Exploring a nanobody interface on an integrase SAM-like domain protein

The target was a bacterial integrase SAM-like N-terminal domain-containing protein, and the sequence used may represent just one domain of it. The site lay mostly on helices, with a few loop residues, and mixed charged side chains with aromatic and aliphatic ones.

Target sequence: MSENRSRTSEDFRAWVPDFDDWPRSWMGLSEDLAYGRRLLPYFSDFLQALHAEGMSRKTFTQYRDNLWLLGGTIIRNVSLYEEYQDDPLEKLIESVANDGNLPEHFDRMSQAELRAFERMCRRFENFFGHRPGNREGQSC

Starting nanobody (VHH) sequence: QLQLVESGGGLVQAGGSMRLSCAASGSISGFPMGWHRQAPGKQRELVAAIYSSITLYDDSVKGRFTISRDNTKNTVYLQMNSLKVEDTAVYYCARLFGYSGSADYWGQGTQVTVSS

Predicted complex (target, then binder):
């Protein structure tokens, strides 16, 4: 059988074999599971784009780990303080915007770890800001 | 069912060191793992957690305790240095959810006693 890595929209999954488990790994309440699954399509689009850039697996893993951390932070905040959105896109953009949206829960992180998280957030924000559907800015 | 078995506990003098191990019966790859502790009469509290390259510590142990994992051995470790009497507790290994302190699998626990 030939390798199929370059032909699928989800070939990043070879580098993130646990991706479908992320909602379970984030959840605190049963309702968190469904909301966490709504994040996955956005996360898969981002991870696939990063994988397609041809970065090293080490560099990709730094983005992957920080994206997982972002997802967990969002789940915790929404579960505790907000309502579950049917489409979490606006919450995702809000959570990575304005360099100052670092998770306060992780004040125990080193400066290097915080910079790596911040870098992932900027890449994520730029990715969604430059997607054709997101860039149109469709308003009423 | 995943089973988690702690070992390495015992009696140690204040200022001493101890290393706990948690052997898992199945794969723990891709899941956050953690150590909780429960002192007599107190609630069980998260002490340290690890996911891939990300670690988290309770403020009371930061700088003294180090969590690590060896996925090839399905084992999680807690290195405890500069131990204090207030570190006396039963220590539990757990598979975690998003660092909230919740877990879906727990070990049986190992006693750590720090004498002055």

All structures and outcomes here were computed, so they are plausible predictions that no measurement has verified. Residues are numbered sequentially along each chain, without an antibody numbering scheme. Each variant was made from the best design so far, called the reference, and compared with it.

At the start, all three of the nanobody's binding loops reached the target. In CDR1, Phe31 lay against target Asp21 and Pro32 against target Trp68. In CDR2, Tyr51, Ser52 and Ser53 shared hydrogen bonds with a polar patch formed by target Asp18, Arg64 and Asp65. In CDR3, Phe97, Gly98 and Tyr99 met target Met27, Ser25 and Trp68, respectively.

S53H, in CDR2, gave a predicted loss. Ser53 had hydrogen-bonded to target Asp65 through both its backbone and its hydroxyl, and with histidine the nanobody could not be placed reliably. A small hydroxyl can sit beside a backbone donor and grip the same carboxylate, an arrangement that a bulky ring probably could not reproduce.

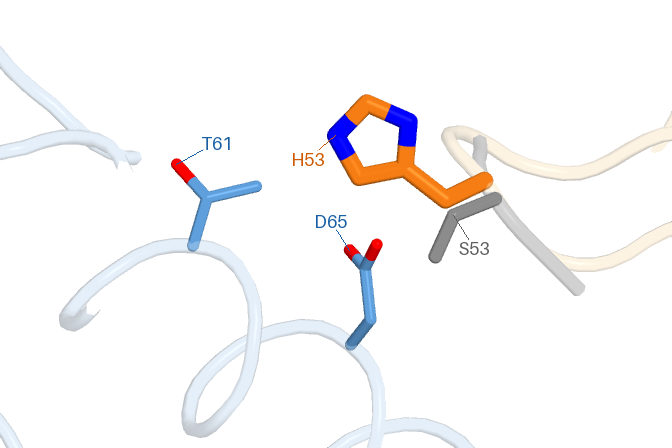
S53H beside target Thr61 and Asp65, with the old side chain in gray, the new one in orange and target residues in blue. Here and below, any dashes link polar atoms that lie close in one sampled model; the text counts only contacts that most of the models share.

S52N, one position earlier, left predicted affinity about the same. Serine had hydrogen-bonded to both Arg64 and Asp65 of the target. Asparagine gave up the Arg64 bond but kept the one to Asp65 and also rested against that residue. The exchange appeared roughly even, and the reference kept its serine.

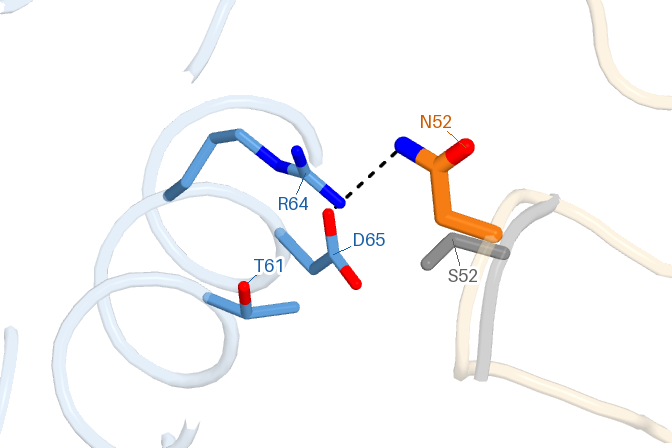
S52N with target Thr61, Arg64 and Asp65.

With Y51F, the modelled interaction got weaker. The binder's Tyr51 had laid its ring against target Trp68 while its hydroxyl bonded to target Asp18. Phenylalanine lacks only that hydroxyl, yet the variant had no dependable pose, suggesting that the polar tip helped to locate CDR2.

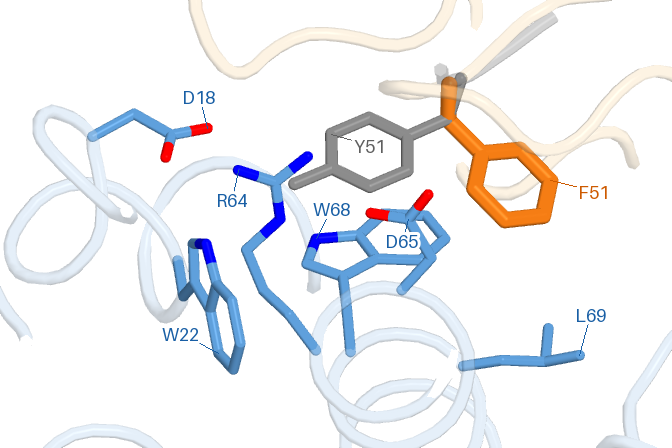
Y51F among target residues including Asp18, Trp22 and Trp68.

G98F, in CDR3, produced a predicted gain. Glycine had offered only a backbone-to-backbone hydrogen bond with target Ser25. Phenylalanine preserved it and added a ring that nestled among target Trp26, Trp68, Leu69, Gly72 and Thr73. Covering this largely nonpolar surface was the likely benefit, with the absence of a side chain at Gly72 leaving room for the ring. This variant became the reference.

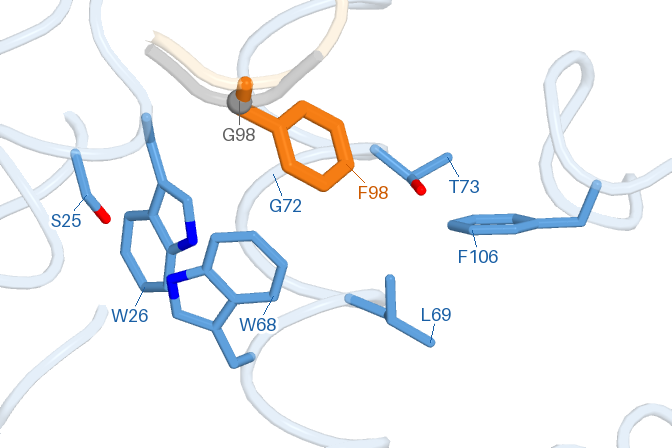
G98F with target Ser25, Trp26, Trp68, Leu69, Gly72 and Thr73.

F31Y, in CDR1, was inferior by the score. In the reference, Phe31 lay across target Asp21, Arg24 and Ser25, whereas tyrosine retained only Asp21. In CDR3, Phe98 also lost touch with target Thr73, and Tyr99 with target His105. The added hydroxyl may have altered how this particular design was seated.

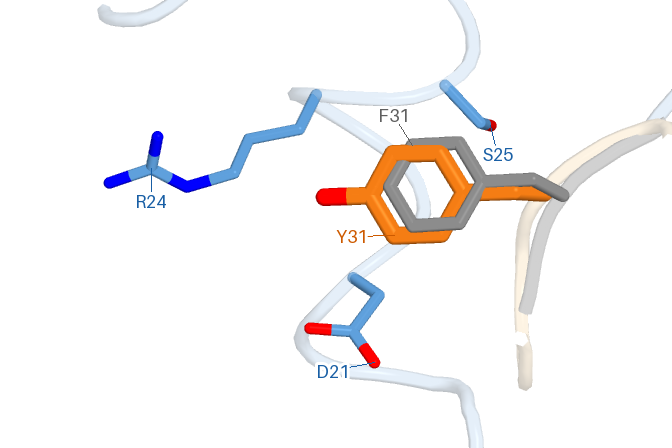
F31Y beside target Asp21, Arg24 and Ser25.

Predicted affinity decreased sharply with G30L+I54V+S100R, which changed all three loops. Gly30 had only grazed target Asp18, Asp21 and Ser25, Ile54 had rested on target Asp65 and Trp68, and Ser100 had brushed target Arg76. No reliable complex emerged. Crowding by leucine, reduced packing by valine and repulsion between the arginines were all possible, but their effects could not be separated.

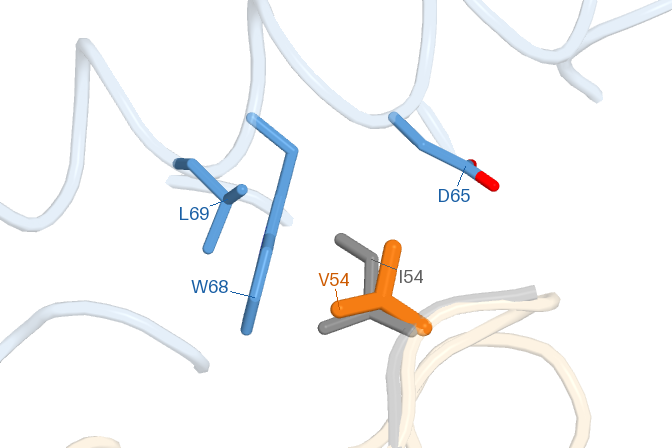
I54V near target Asp65, Trp68 and Leu69, with the variant laid onto the reference pose.

F31H+Y51L+S53H brought a large predicted loss. It replaced the ring lying across target Asp21, Arg24 and Ser25, the tyrosine that by now bonded to both target Asp18 and Trp22, and the serine holding target Asp65. The binding pose became uncertain. Removing both CDR2 hydroxyls plausibly undermined the polar anchor, although no single substitution could be blamed.

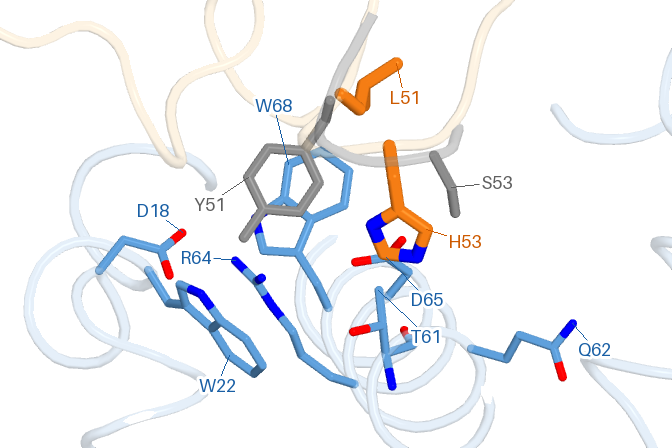
S53H and Y51L near target Asp18, Trp22, Asp65 and Trp68, with the variant laid onto the reference pose.

The modelled interaction got stronger with L56F+F98G+Y99F. In CDR2, Leu56 had leaned on target Arg108, and its phenylalanine replacement met target His105. Binder position 99 moved from His105 to target Trp68 on losing its hydroxyl, and framework Asp59 gained a salt bridge to Arg108. Meanwhile, glycine at 98 kept the backbone bond to target Ser25 but surrendered the ring's packing. The new aromatic contacts and charge pair may have outweighed that sacrifice. All three substitutions were carried forward, with the credit belonging to the set.

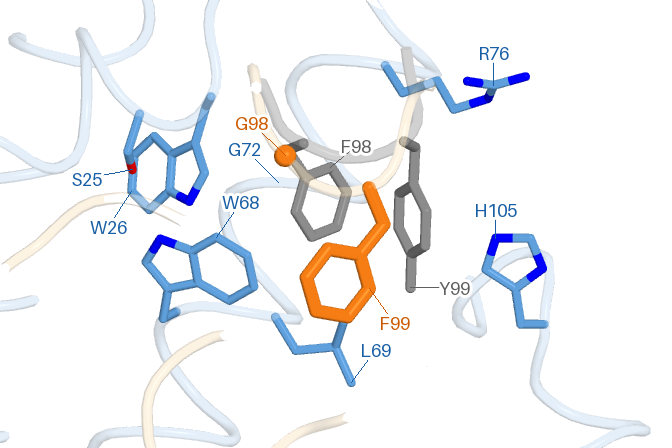
F98G and Y99F with target Ser25, Trp26, Trp68 and His105.

Y51R+I54V+F56M, all in CDR2, was far inferior to this new reference by the score. Tyr51 had engaged target Asp18, Trp22 and Trp68, Ile54 had touched target Asp65 and Leu69, and Phe56 had met target His105. The variant could not be positioned with confidence. Arginine might seem suited to the nearby aspartates, but the combination removed two rings and shortened a hydrophobic side chain, probably spoiling the fit.

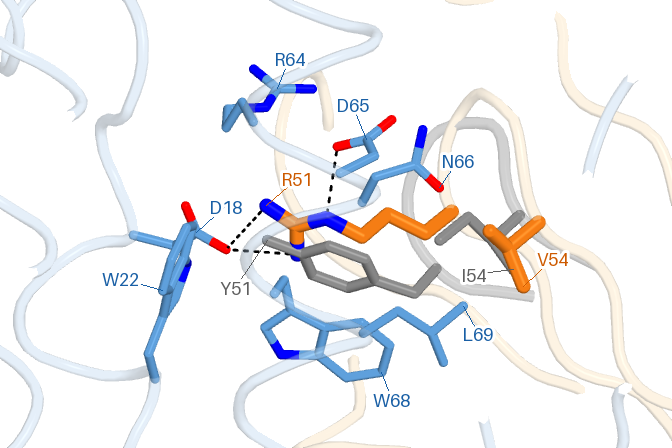
Y51R and I54V with target Asp18, Trp22, Asp65, Trp68 and Leu69.

Y51W caused a steep decrease in predicted affinity. Tyrosine's hydrogen bonds to target Asp18 and Trp22 and its contact with Trp68 gave way to an uncertain pose. Tryptophan is aromatic and can donate a hydrogen bond, but it is wider and its donor points elsewhere. The position seemed to depend on tyrosine's particular geometry.

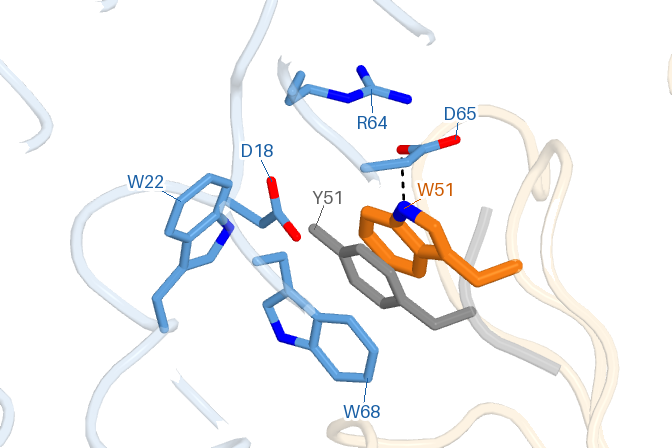
Y51W surrounded by target Asp18, Trp22, Arg64, Asp65 and Trp68.

G98F, now alongside Phe56 and Phe99, increased predicted affinity. The backbone bond to target Ser25 persisted, and the ring again covered target Trp26, Trp68, Leu69, Gly72 and Thr73, this time reaching Arg76 too. Having helped as a lone substitution in two backgrounds, phenylalanine was well supported here, and the earlier triple had probably gained despite its removal. This variant became the reference.

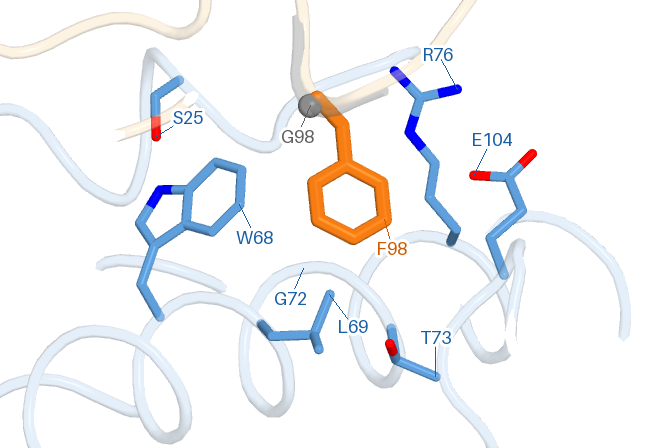
G98F with target Ser25, Trp68, Leu69, Gly72, Thr73 and Arg76.

With S53Y+Y57W+F98L, the modelled interaction got much weaker. Tyr53 kept the backbone bond to target Asp65 and touched Thr61, but lost serine's side-chain bond. Trp57 made a backbone hydrogen bond to target Arg108, which tyrosine had only skimmed, while framework Lys62 lost its bond to that residue's backbone. Of Phe98's broad contacts, leucine retained only target Trp68, and the Ser25 bond disappeared. These losses apparently outweighed the additions, which included binder Tyr51 resting on Asp65.

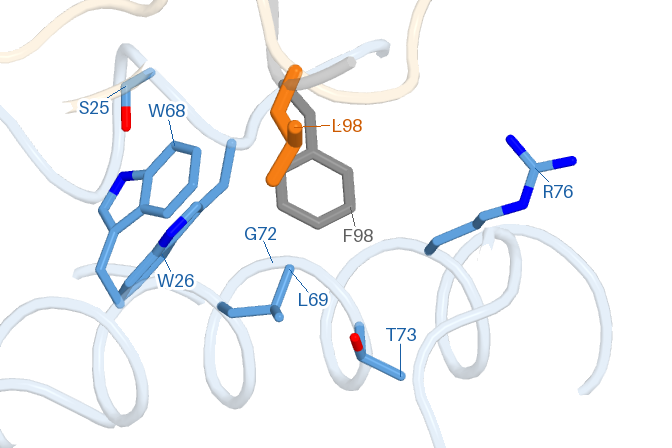
F98L with target Ser25, Trp26, Trp68, Leu69, Gly72, Thr73 and Arg76.

L96F, in CDR3, resulted in a predicted loss. Leucine had hardly reached target Ser25, and phenylalanine made no lasting target contact, so the effect was probably indirect. Binder Phe99 gained contact with target Trp26 and Leu69, and target Arg64 switched its hydrogen bond from Ser52 to Tyr51. However, the binder lost the bonds from Phe98 to target Ser25 and from Lys62 to target Arg108. The larger side chain may have reshaped the loop.

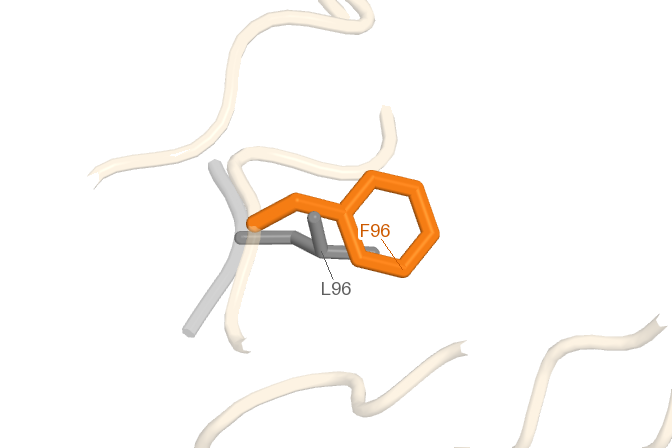
L96F, with no target residue close enough to be drawn.

Y51P was markedly inferior by the score. Proline still touched target Trp68 but could not replace the hydrogen bonds to Asp18 and Trp22, and the pose shifted. Binder Ile54 gained contact with Trp68 as Pro32 lost it, and Ser52 let go of target Arg64 and Asp65. Besides removing the hydroxyl, proline's constrained backbone probably disturbed the neighbouring stretch of CDR2.

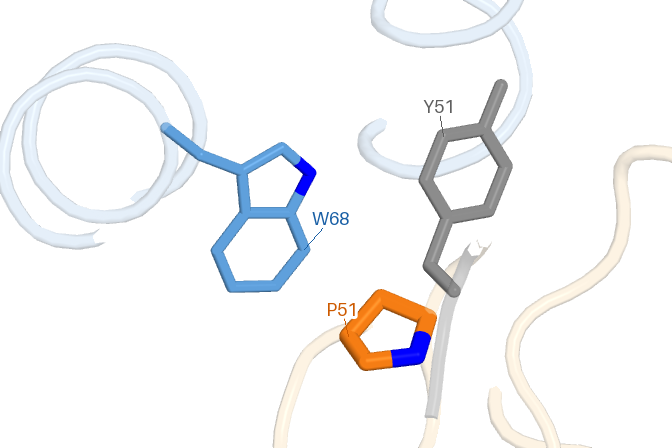
Y51P beside target Trp68, with the old binder laid onto the new pose.

Predicted affinity decreased with F31Y+F99L+D104G. Tyr31 kept the contacts with target Asp21, Arg24 and Ser25, Leu99 still met target Trp68, and binder position 104 had no consistent target contact before or after. Binder Ile54 even gained contact with Trp68. The contacts did not explain this loss.

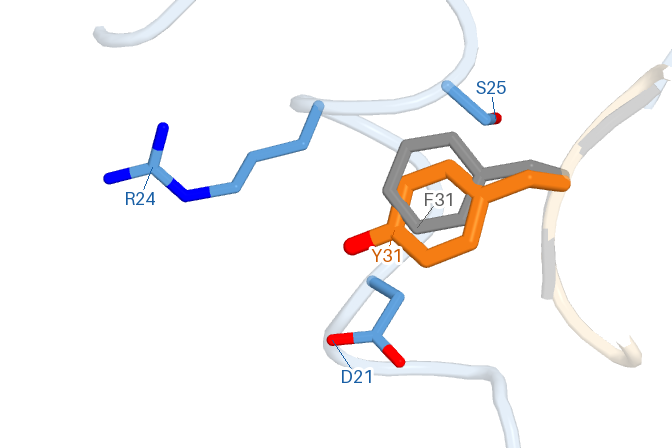
F31Y in the triple variant, with target Asp21, Arg24 and Ser25.

F31Y alone, on the same reference, left the modelled interaction essentially unchanged and was not adopted. Tyrosine only brushed target Arg24, where phenylalanine had covered Asp21, Arg24 and Ser25, so that packing seemed less important here than in the earlier background. The result also suggested that the preceding loss involved F99L, D104G or the combination.

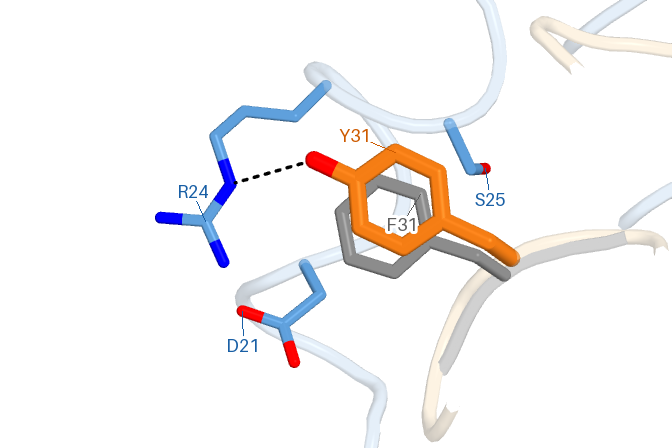
F31Y as a single substitution, with target Asp21, Arg24 and Ser25.

S29K+F56Q+F98L led to a large predicted loss. Binder position 29 stayed peripheral, trading a faint contact with target Asp18 for one with Pro17. Gln56 kept target His105 and added Arg108, although binder Lys62 lost its bond to the Arg108 backbone. Leu98 held on to target Ser25, Trp68 and Gly72 but no longer reached Trp26, Leu69, Thr73 or Arg76. Leucine thus covered less of this patch in both variants containing it, a plausible cost that was never tested alone.

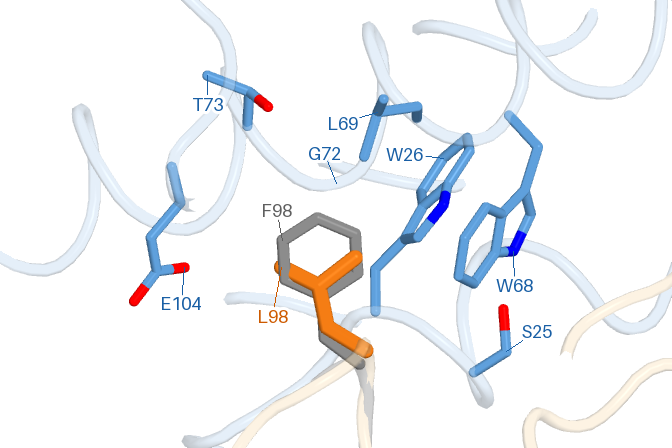
F98L with target Ser25, Trp26, Trp68, Leu69, Gly72 and Thr73.

The best design overall was the one made by restoring Phe98. It differed from the start by L56F+G98F+Y99F, was far superior to it by the score, and had a confidently predicted interface.

Final sequence: QLQLVESGGGLVQAGGSMRLSCAASGSISGFPMGWHRQAPGKQRELVAAIYSSITFYDDSVKGRFTISRDNTKNTVYLQMNSLKVEDTAVYYCARLFFFSGSADYWGQGTQVTVSS

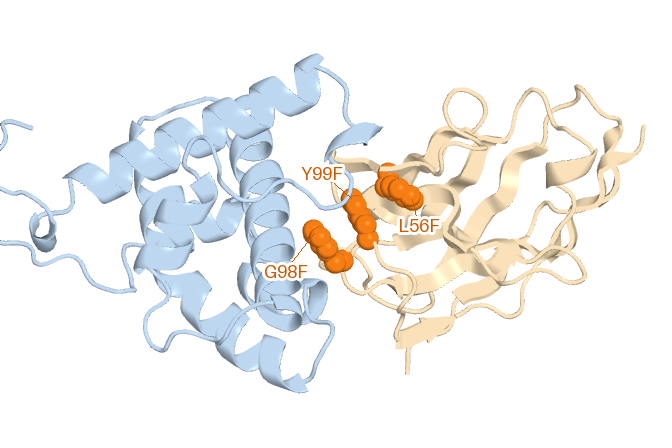
The whole final complex, with the target in pale blue, the binder in pale orange and side chains that differ from the start as orange spheres.

Taken together, the predictions favored a precise polar anchor in CDR2 beside broad aromatic packing from CDR3. The anchor called for tyrosine at binder position 51, bonding to target Asp18 and Trp22 while resting on Trp68, and a small serine at 53 to grip target Asp65. Position 52 accepted either serine or asparagine. The clearest gain came from phenylalanine at 98, which covered the nonpolar patch around target Trp26, Trp68, Leu69 and Gly72 while keeping its backbone bond to Ser25.

Around that core, the predictions favored Phe56 and Phe99 as a pair, against target His105 and Trp68, with framework Asp59 and Lys62 holding target Arg108. Tyrosine offered no advantage over phenylalanine at binder position 31. The changes to avoid, according to these models, were replacing Tyr51, putting a bulky ring at 53, enlarging Leu96 to phenylalanine and, less certainly, trading the ring at 98 for leucine.